The target is a DUF1488 domain-containing protein from Shewanella, and the binder is a nanobody; residues are numbered sequentially along each chain as shown.

Target sequence: MNQNLIFGDDVTALESAVRFSAQQQGQVIQCLISFSSLTKLSSLLVTVNNAVTVFEQIRFDIEELAEKAIKDELFEDDGSILL

Starting nanobody: QVQLQESGGGLVQAGGSLRLSCAASGSISKFIKFDWDRQAPGKQRELVATILIGSRTNYADSVKGRFTISRDNAKNTVYLQMNSLKPEDTAVYYCNAIELKKGGRLDEYWGQGTQVTVSS

Modelled complex:
Amino acid sequence: MNQNLIFGDDVTALESAVRFSAQQQGQVIQCLISFSSLTKLSSLLVTVNNAVTVFEQIRFDIEELAEKAIKDELFEDDGSILL
Amino acid sequence: QVQLQESGGGLVQAGGSLRLSCAASGSISKFIKFDWDRQAPGKQRELVATILIGSRTNYADSVKGRFTISRDNAKNTVYLQMNSLKPEDTAVYYCNAIELKKGGRLDEYWGQGTQVTVSS
């Protein structure tokens, strides 16, 4: 599947995940990456206090991960991507 | 289930080089992260090198400039090139991989390890 994805700057720490968005052909795809996944990817302990900082440190890899999940059609029932 | 097998360890004199391989029994393109860890006798396991899905690499300070992690998806293999080896690099080296599953689940895979011994 060809994917032209644009990732926004709407990075928000929630209680146990970071929310961000991708746009594909004008449609917004809501993405969440759990603190657990961030911890495993970054090798840093992630909490609400550092989650956005850690996200930004490895943002390119998170966007590649989201692109792969979208390409592999790993959408949740509500159309979101959970990482 | 994909299995990981390390190879390339052995005995080498200080200042020498080795290349470790982590061969997978299936495609490695599904993995989002690869690590090389090491554990010396009587010490805790230590992260040595990481390569992420977007090719970002990170290294322990003790190996920066001497070790290089890389991957070859066509050969389903991850490598650790170790140059300028020191006696303190003596350890069992393990590869580790992480796969993303639906629902945000992360599945972790480990090899059994390969011994590296650096003589002075």

Every structure and every outcome described here is computed, not measured in a binding experiment.

The first variant carries G103E, in CDR3 of the binder. The binder bearing G103E is predicted to underperform the running best, which for now is the starting design. G103 uses its backbone to hydrogen-bond the target's E76, and E103 still does so. What the change adds is a negative side chain close to E76, which is negative too. Repulsion between the two is the likely reason for the drop. The starting design stays in place.

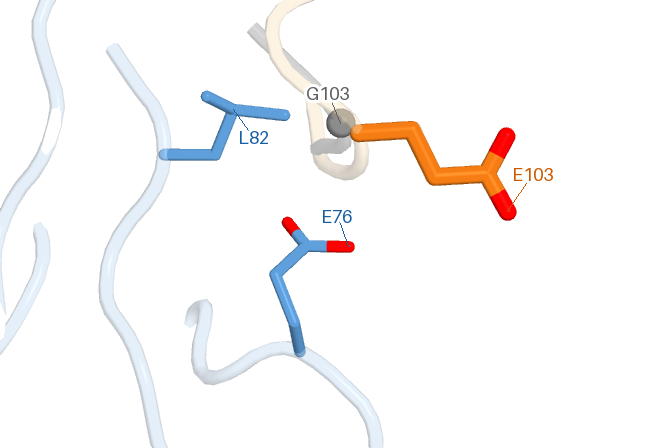
Close-up of G103E, with the old side chain in gray, the new one in orange and the target's E76 and L82 in blue. In every panel, a dashed line is a polar contact in that particular model; only those that persist from model to model count as bonds in the text.

The next variant, K33S+K102H, changes CDR1 and CDR3 together. Within the binder, this pair of changes is predicted to decrease its affinity for the target. K33 lies against the target's K40 and L41, and its side chain hydrogen-bonds the backbone of K40. K102 sits at the edge of the interface, near L74, F75 and E76. Neither new residue is placed reliably by the model, so its contacts can't be read. Serine is too short to replace lysine's reach, which may contribute, but the pair can't be untangled. The starting design remains the running best.

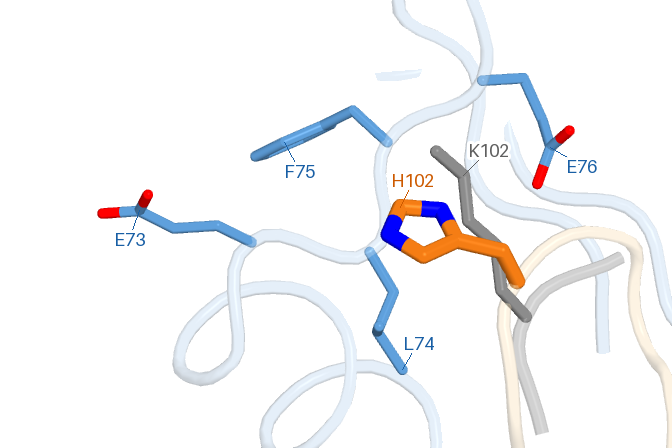
Close-up of K102H near the target's E73, L74, F75 and E76.

K30R+L100Y again pairs CDR1 with CDR3. The binder with K30R+L100Y should, by prediction, bind the target far more avidly than the running best. At position 30, both lysine and arginine make only slight contact with the target's K68. Position 100 changes much more. L100 touches L65 and L83, while Y100 reaches L65, A69, L74, L82 and L83, and its side chain hydrogen-bonds the backbone of L82. A larger aromatic side chain that also carries a polar group plausibly suits this mostly greasy patch, though the two changes arrive together and this variant can't divide the credit. Both are carried forward.

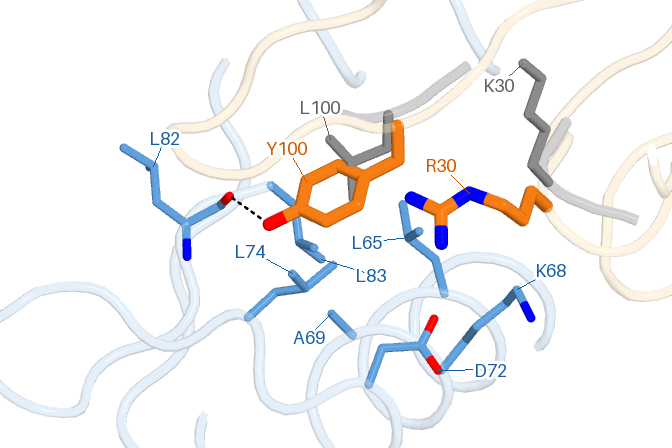
Close-up of L100Y and K30R with the target's L65, K68, A69, D72, L74, L82 and L83.

G54M puts a long, flexible side chain on a CDR2 glycine. Entry G54M, predicted effect: unfavorable for binding. G54 hydrogen-bonds the target's D61 through its backbone. M54 keeps that bond and also touches F60, D61 and E64, so the local contacts look richer, not poorer. Nearby, however, L52 loses its contact with L41, and S55 loses a backbone hydrogen bond to D61. One inference is that the added bulk unsettles its neighbors. The running best keeps G54.

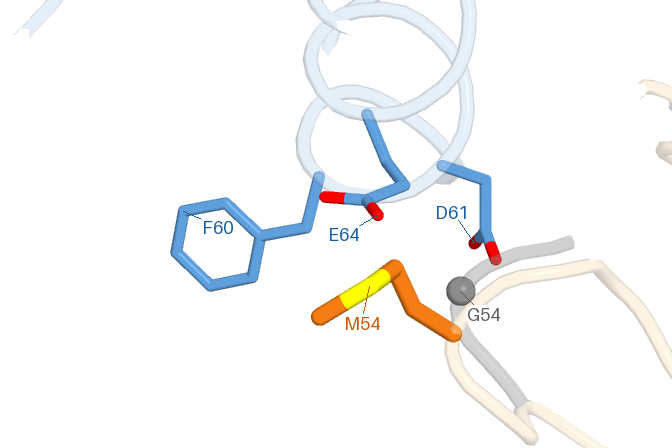
Close-up of G54M beside the target's F60, D61 and E64.

Y100M swaps the CDR3 tyrosine for methionine, on its own. The binder bearing Y100M is predicted to underperform the running best by a wide margin. M100 keeps contact with L65 and L83 but loses A69, L74 and L82, along with the side-chain hydrogen bond to the backbone of L82. Methionine is greasy enough for the patch but has neither the ring nor the hydroxyl, and those losses probably explain the result. Because nothing else changes, this variant shows how much the model depends on Y100, which stays.

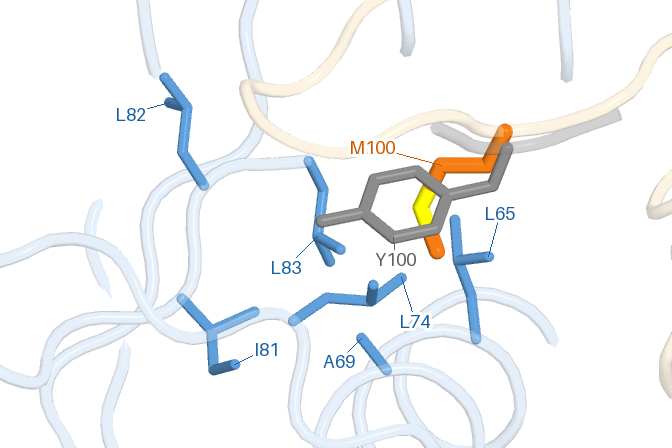
Close-up of Y100M with the target's L65, A69, L74, I81, L82 and L83.

I53D replaces a greasy CDR2 residue with an acidic one. Within the binder, the I53D change is predicted to decrease its affinity for the target sharply. I53 rests against D61, E64 and L65. D53 gives up all three and forms a salt bridge with K68 instead. Backbone hydrogen bonds from G54 and S55 to D61 disappear as well. A new salt bridge doesn't rescue the design, perhaps because the negative charge lands near two target acids, D61 and E64. I53 is retained.

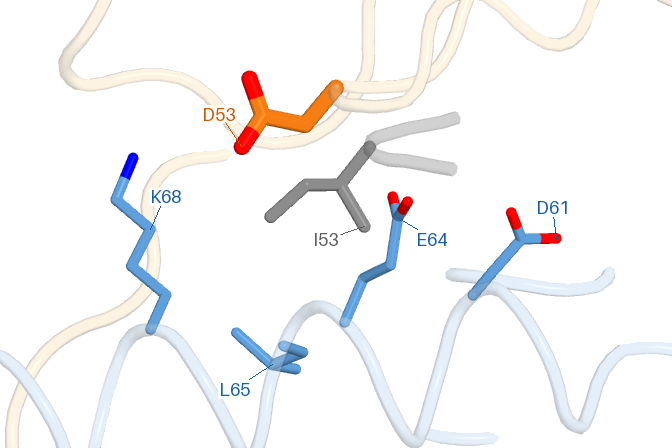
Close-up of I53D with the target's D61, E64, L65 and K68.

G54Y returns to the CDR2 glycine, this time with a large aromatic residue. The binder with G54Y should, by prediction, bind the target less avidly than the running best. Y54 touches E64, but the backbone hydrogen bond from position 54 to D61 is gone. I53 no longer meets D61, and R56 loses its side-chain hydrogen bond to the backbone of Q57. As with methionine, a large side chain appears to cost more around it than it earns. G54 stays.

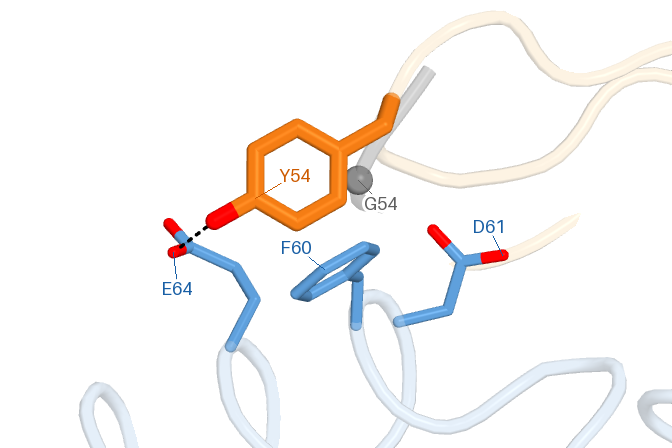
Close-up of G54Y beside the target's F60, D61 and E64.

K33R+I98D changes one residue in CDR1 and one in CDR3. Entry K33R+I98D, predicted effect: favorable for binding. R33 keeps the side-chain hydrogen bond to the backbone of K40 and adds one to S43. I98 only rests against K40, whereas D98 also forms a salt bridge with it. Pairing a negative side chain with the target's lysine is a sensible source of the gain, as is arginine's extra hydrogen bond, but the variant doesn't separate them. Both changes join the running best.

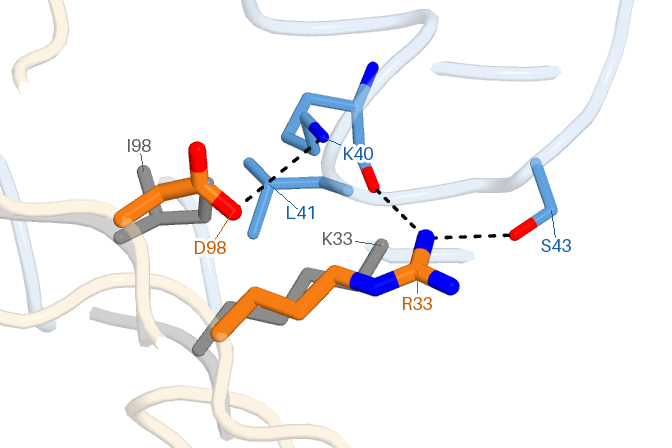
Close-up of K33R and I98D around the target's K40, L41 and S43.

D98P+K102Y makes two changes in CDR3. The binder bearing D98P+K102Y is predicted to underperform the running best by a wide margin. D98 holds K40 through its salt bridge, and K102 lies against L74 and E76 while its side chain hydrogen-bonds the backbone of F75. The model gives no dependable placement for either replacement. Proline certainly can't supply the charge that pairs with K40, but how much of the loss belongs to each change is unknown. D98 and K102 remain.

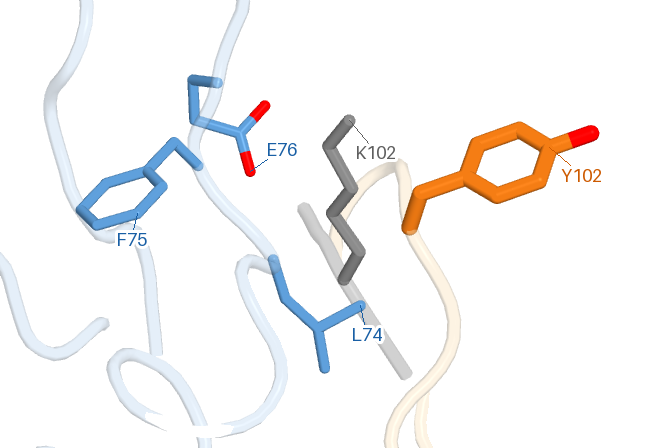
Close-up of K102Y, laid onto the earlier design's pose, near the target's L74, F75 and E76.

R33N+G103Q touches CDR1 and CDR3. Within the binder, this pair of changes is predicted to decrease its affinity for the target greatly. N33 makes only faint contact with K40, losing the hydrogen bonds to the backbone of K40 and to S43. Q103 keeps the backbone hydrogen bond to E76. The visible damage is therefore at position 33, where asparagine is probably too short, although glutamine's share can't be excluded. R33 and G103 stay.

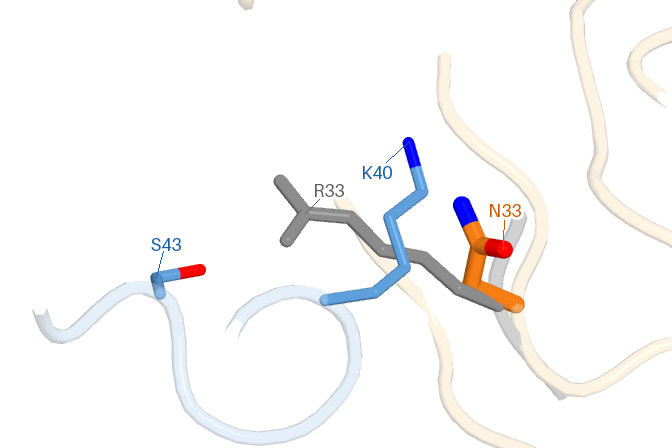
Close-up of R33N with the target's K40 and S43.

L106Y changes a greasy CDR3 residue into an aromatic one with a hydroxyl. The binder with L106Y should, by prediction, bind the target more avidly than the running best. L106 touches only K40. Y106 meets S37, K40 and L83, and hydrogen-bonds S37. The larger ring and its polar group likely let one residue serve a mixed surface. A few contacts fade elsewhere, including R33 against K40, but the change is carried forward.

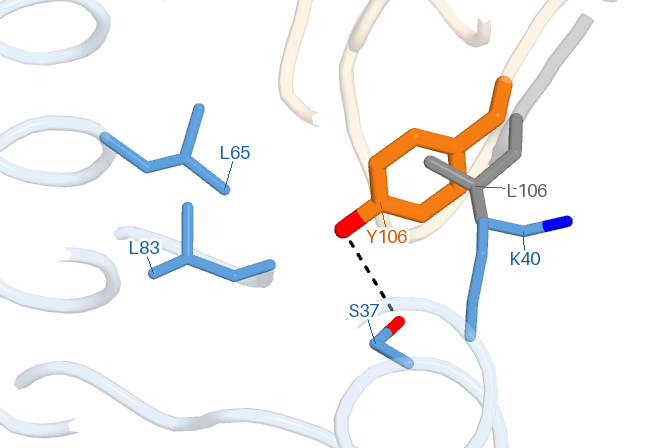
Close-up of L106Y with the target's S37, K40, L65 and L83.

R56T shortens a charged CDR2 side chain. Entry R56T, predicted effect: neutral for binding. R56 lies against I58 and hydrogen-bonds the backbone of Q57 through its side chain. T56 gives that up but hydrogen-bonds D61 through both its backbone and its side chain. One set of polar contacts seems to stand in for the other. With no clear gain, the running best keeps R56.

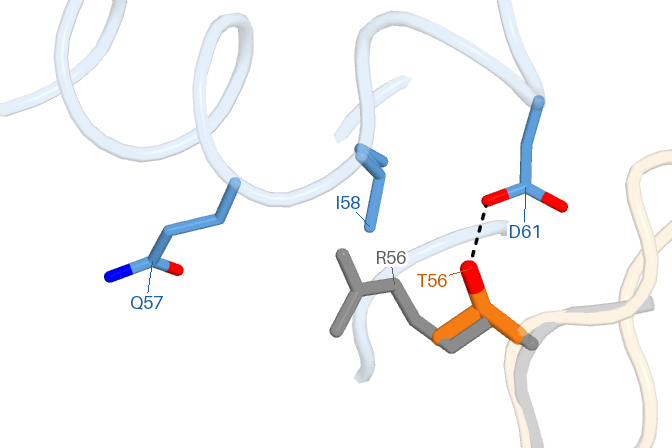
Close-up of R56T with the target's Q57, I58 and D61.

K101G+Y106F brings together two CDR3 changes. The binder bearing K101G+Y106F is predicted to underperform the running best by a wide margin. K101 barely meets L74, and G101 has no lasting contact. F106 still touches S37 but loses its hydrogen bond there, as well as its contacts with K40 and L83. G103 also loses its backbone hydrogen bonds to E76 and L82. The missing hydroxyl is one plausible cause; extra loop flexibility from the new glycine is another. Neither change is kept.

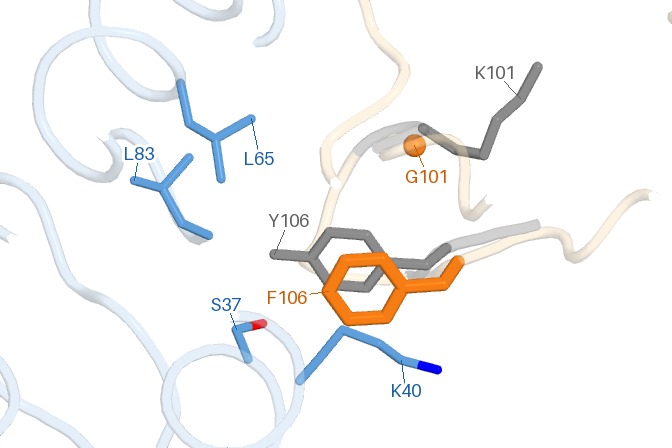
Close-up of Y106F and K101G with the target's S37, K40, L65 and L83.

R33F+L52I alters CDR1 and CDR2. Within the binder, this pair of changes is predicted to decrease its affinity for the target greatly. F33 rests against K40 but can't make the side-chain hydrogen bonds that R33 makes to the backbone of K40 and to S43. L52 touches L41 and D61, while I52 scarcely reaches L41. The lost polar contacts at position 33 are a likely factor, with position 52 possibly adding to the harm. R33 and L52 stay.

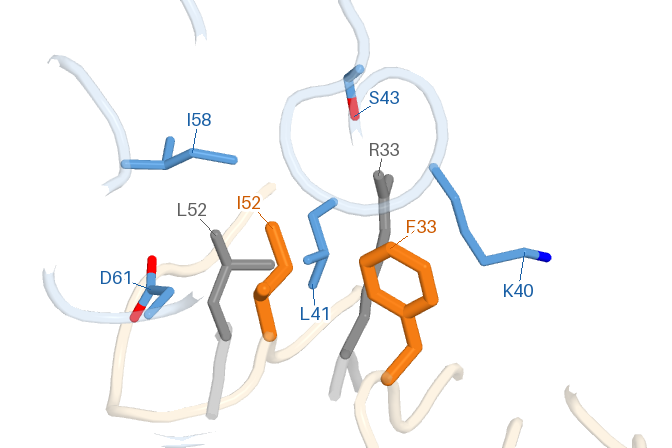
Close-up of R33F and L52I with the target's K40, L41, S43, I58 and D61.

R30V+I53V trims side chains in CDR1 and CDR2. The binder with R30V+I53V should, by prediction, bind the target far less avidly than the running best. In the running best, R30 forms a salt bridge with D72 and lies against L74; V30 has only K68 to touch. V53 keeps the contacts of I53 and adds K68. On contacts alone, the loss of arginine's charge looks like the likelier problem, but the two aren't tested apart. R30 and I53 remain.

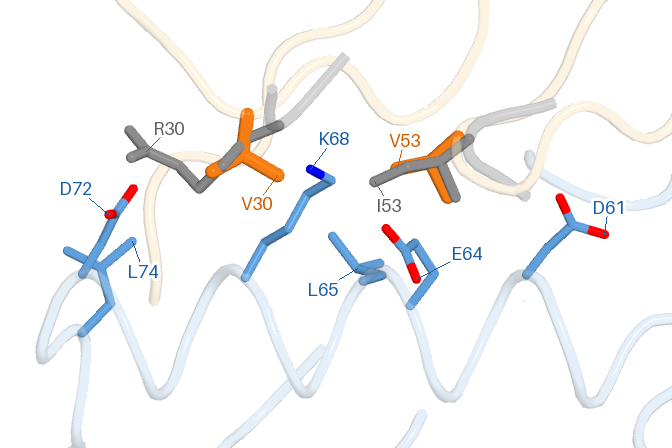
Close-up of I53V and R30V with the target's D61, E64, L65, K68, D72 and L74.

I53V+Y100F pairs the same CDR2 change with one in CDR3. Entry I53V+Y100F, predicted effect: unfavorable for binding. F100 touches everything Y100 does, namely L65, A69, L74, L82 and L83, but has no hydroxyl to hydrogen-bond the backbone of L82. V53 loses E64 and L65 while gaining K68. The lost hydrogen bond and the smaller side chain could each contribute. The running best is unchanged.

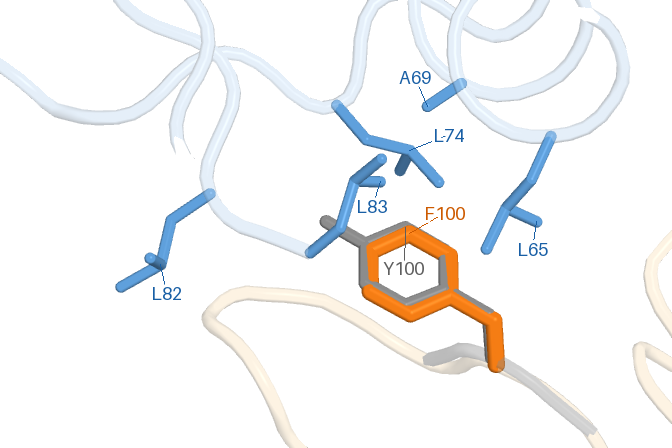
Close-up of Y100F with the target's L65, A69, L74, L82 and L83.

S29G+R56A removes side chains from CDR1 and CDR2. The binder bearing S29G+R56A is predicted to underperform the running best. S29 rests against K68, which G29 hardly reaches. A56 loses R56's contact with I58 and its hydrogen bond to the backbone of Q57, keeping only a faint touch on D61. Unlike threonine, alanine has no polar group to offer in return, which may matter here, though the S29 change is mixed in. Neither change is adopted.

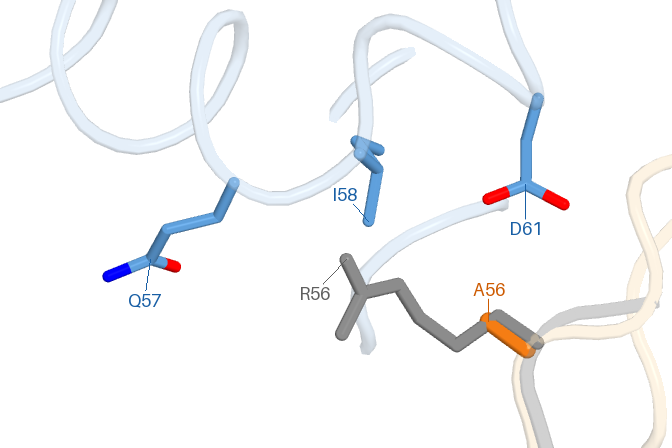
Close-up of R56A with the target's Q57, I58 and D61.

S55G removes a small polar side chain from CDR2. Within the binder, the S55G change is predicted not to alter its affinity for the target appreciably. S55 barely meets D61, and G55 hydrogen-bonds D61 through its backbone. The serine side chain evidently does little here, so losing it costs little. The running best keeps S55.

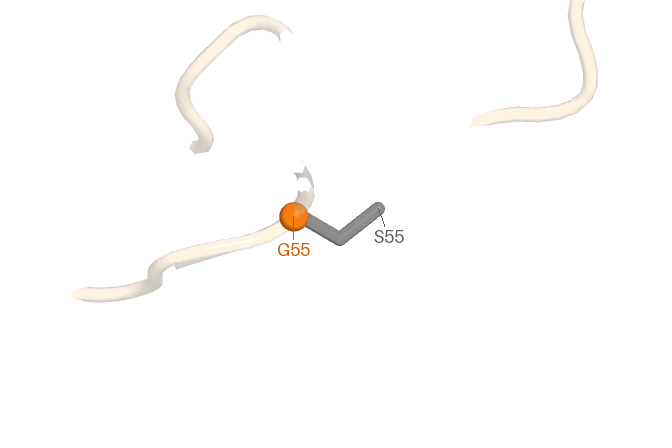
Close-up of S55G, where no target residue is close enough to be drawn.

The overall best is therefore the starting nanobody with K30R+K33R+I98D+L100Y+L106Y, predicted to bind far better than the design it came from.

Final nanobody: QVQLQESGGGLVQAGGSLRLSCAASGSISRFIRFDWDRQAPGKQRELVATILIGSRTNYADSVKGRFTISRDNAKNTVYLQMNSLKPEDTAVYYCNADEYKKGGRYDEYWGQGTQVTVSS

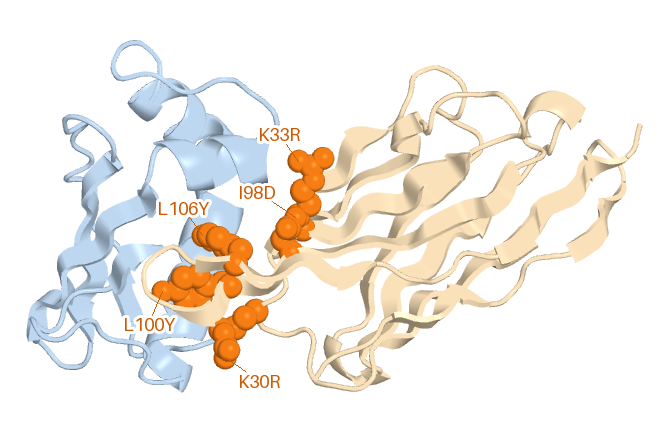
The whole final complex, with the target in pale blue, the binder in pale orange and the side chains that differ from the start as orange spheres.

What does this target want from a binder? The predictions favor, above all, a tyrosine at position 100. Its ring covers the greasy patch formed by L65, A69, L74, L82 and L83, and its hydroxyl reaches the backbone of L82. Methionine alone is far worse there, and phenylalanine also falls short, though only in company with I53V. Tyrosine is favored at position 106 too, where it meets S37, K40 and L83.

Around K40, the predictions favor a long side chain that can hydrogen-bond at position 33, with arginine the best seen, and an acid at position 98. Serine, asparagine and phenylalanine at 33 all appear in losing pairs, so the case is consistent but not isolated. Arginine at position 30 can pair with D72, with the same caution.

In CDR2, position 53 favors a greasy side chain and rejects aspartate; whether valine would do by itself is open. Position 54 is best left as glycine, since both larger residues tried there do worse. Position 56 tolerates threonine, and position 55 tolerates glycine.

The main things to avoid are negative charge near D61, E64 or E76, bulk at position 54, and short or purely greasy side chains where the interface relies on a hydrogen bond. A new contact is not enough by itself: G54M and I53D both gain some and are still predicted to bind worse.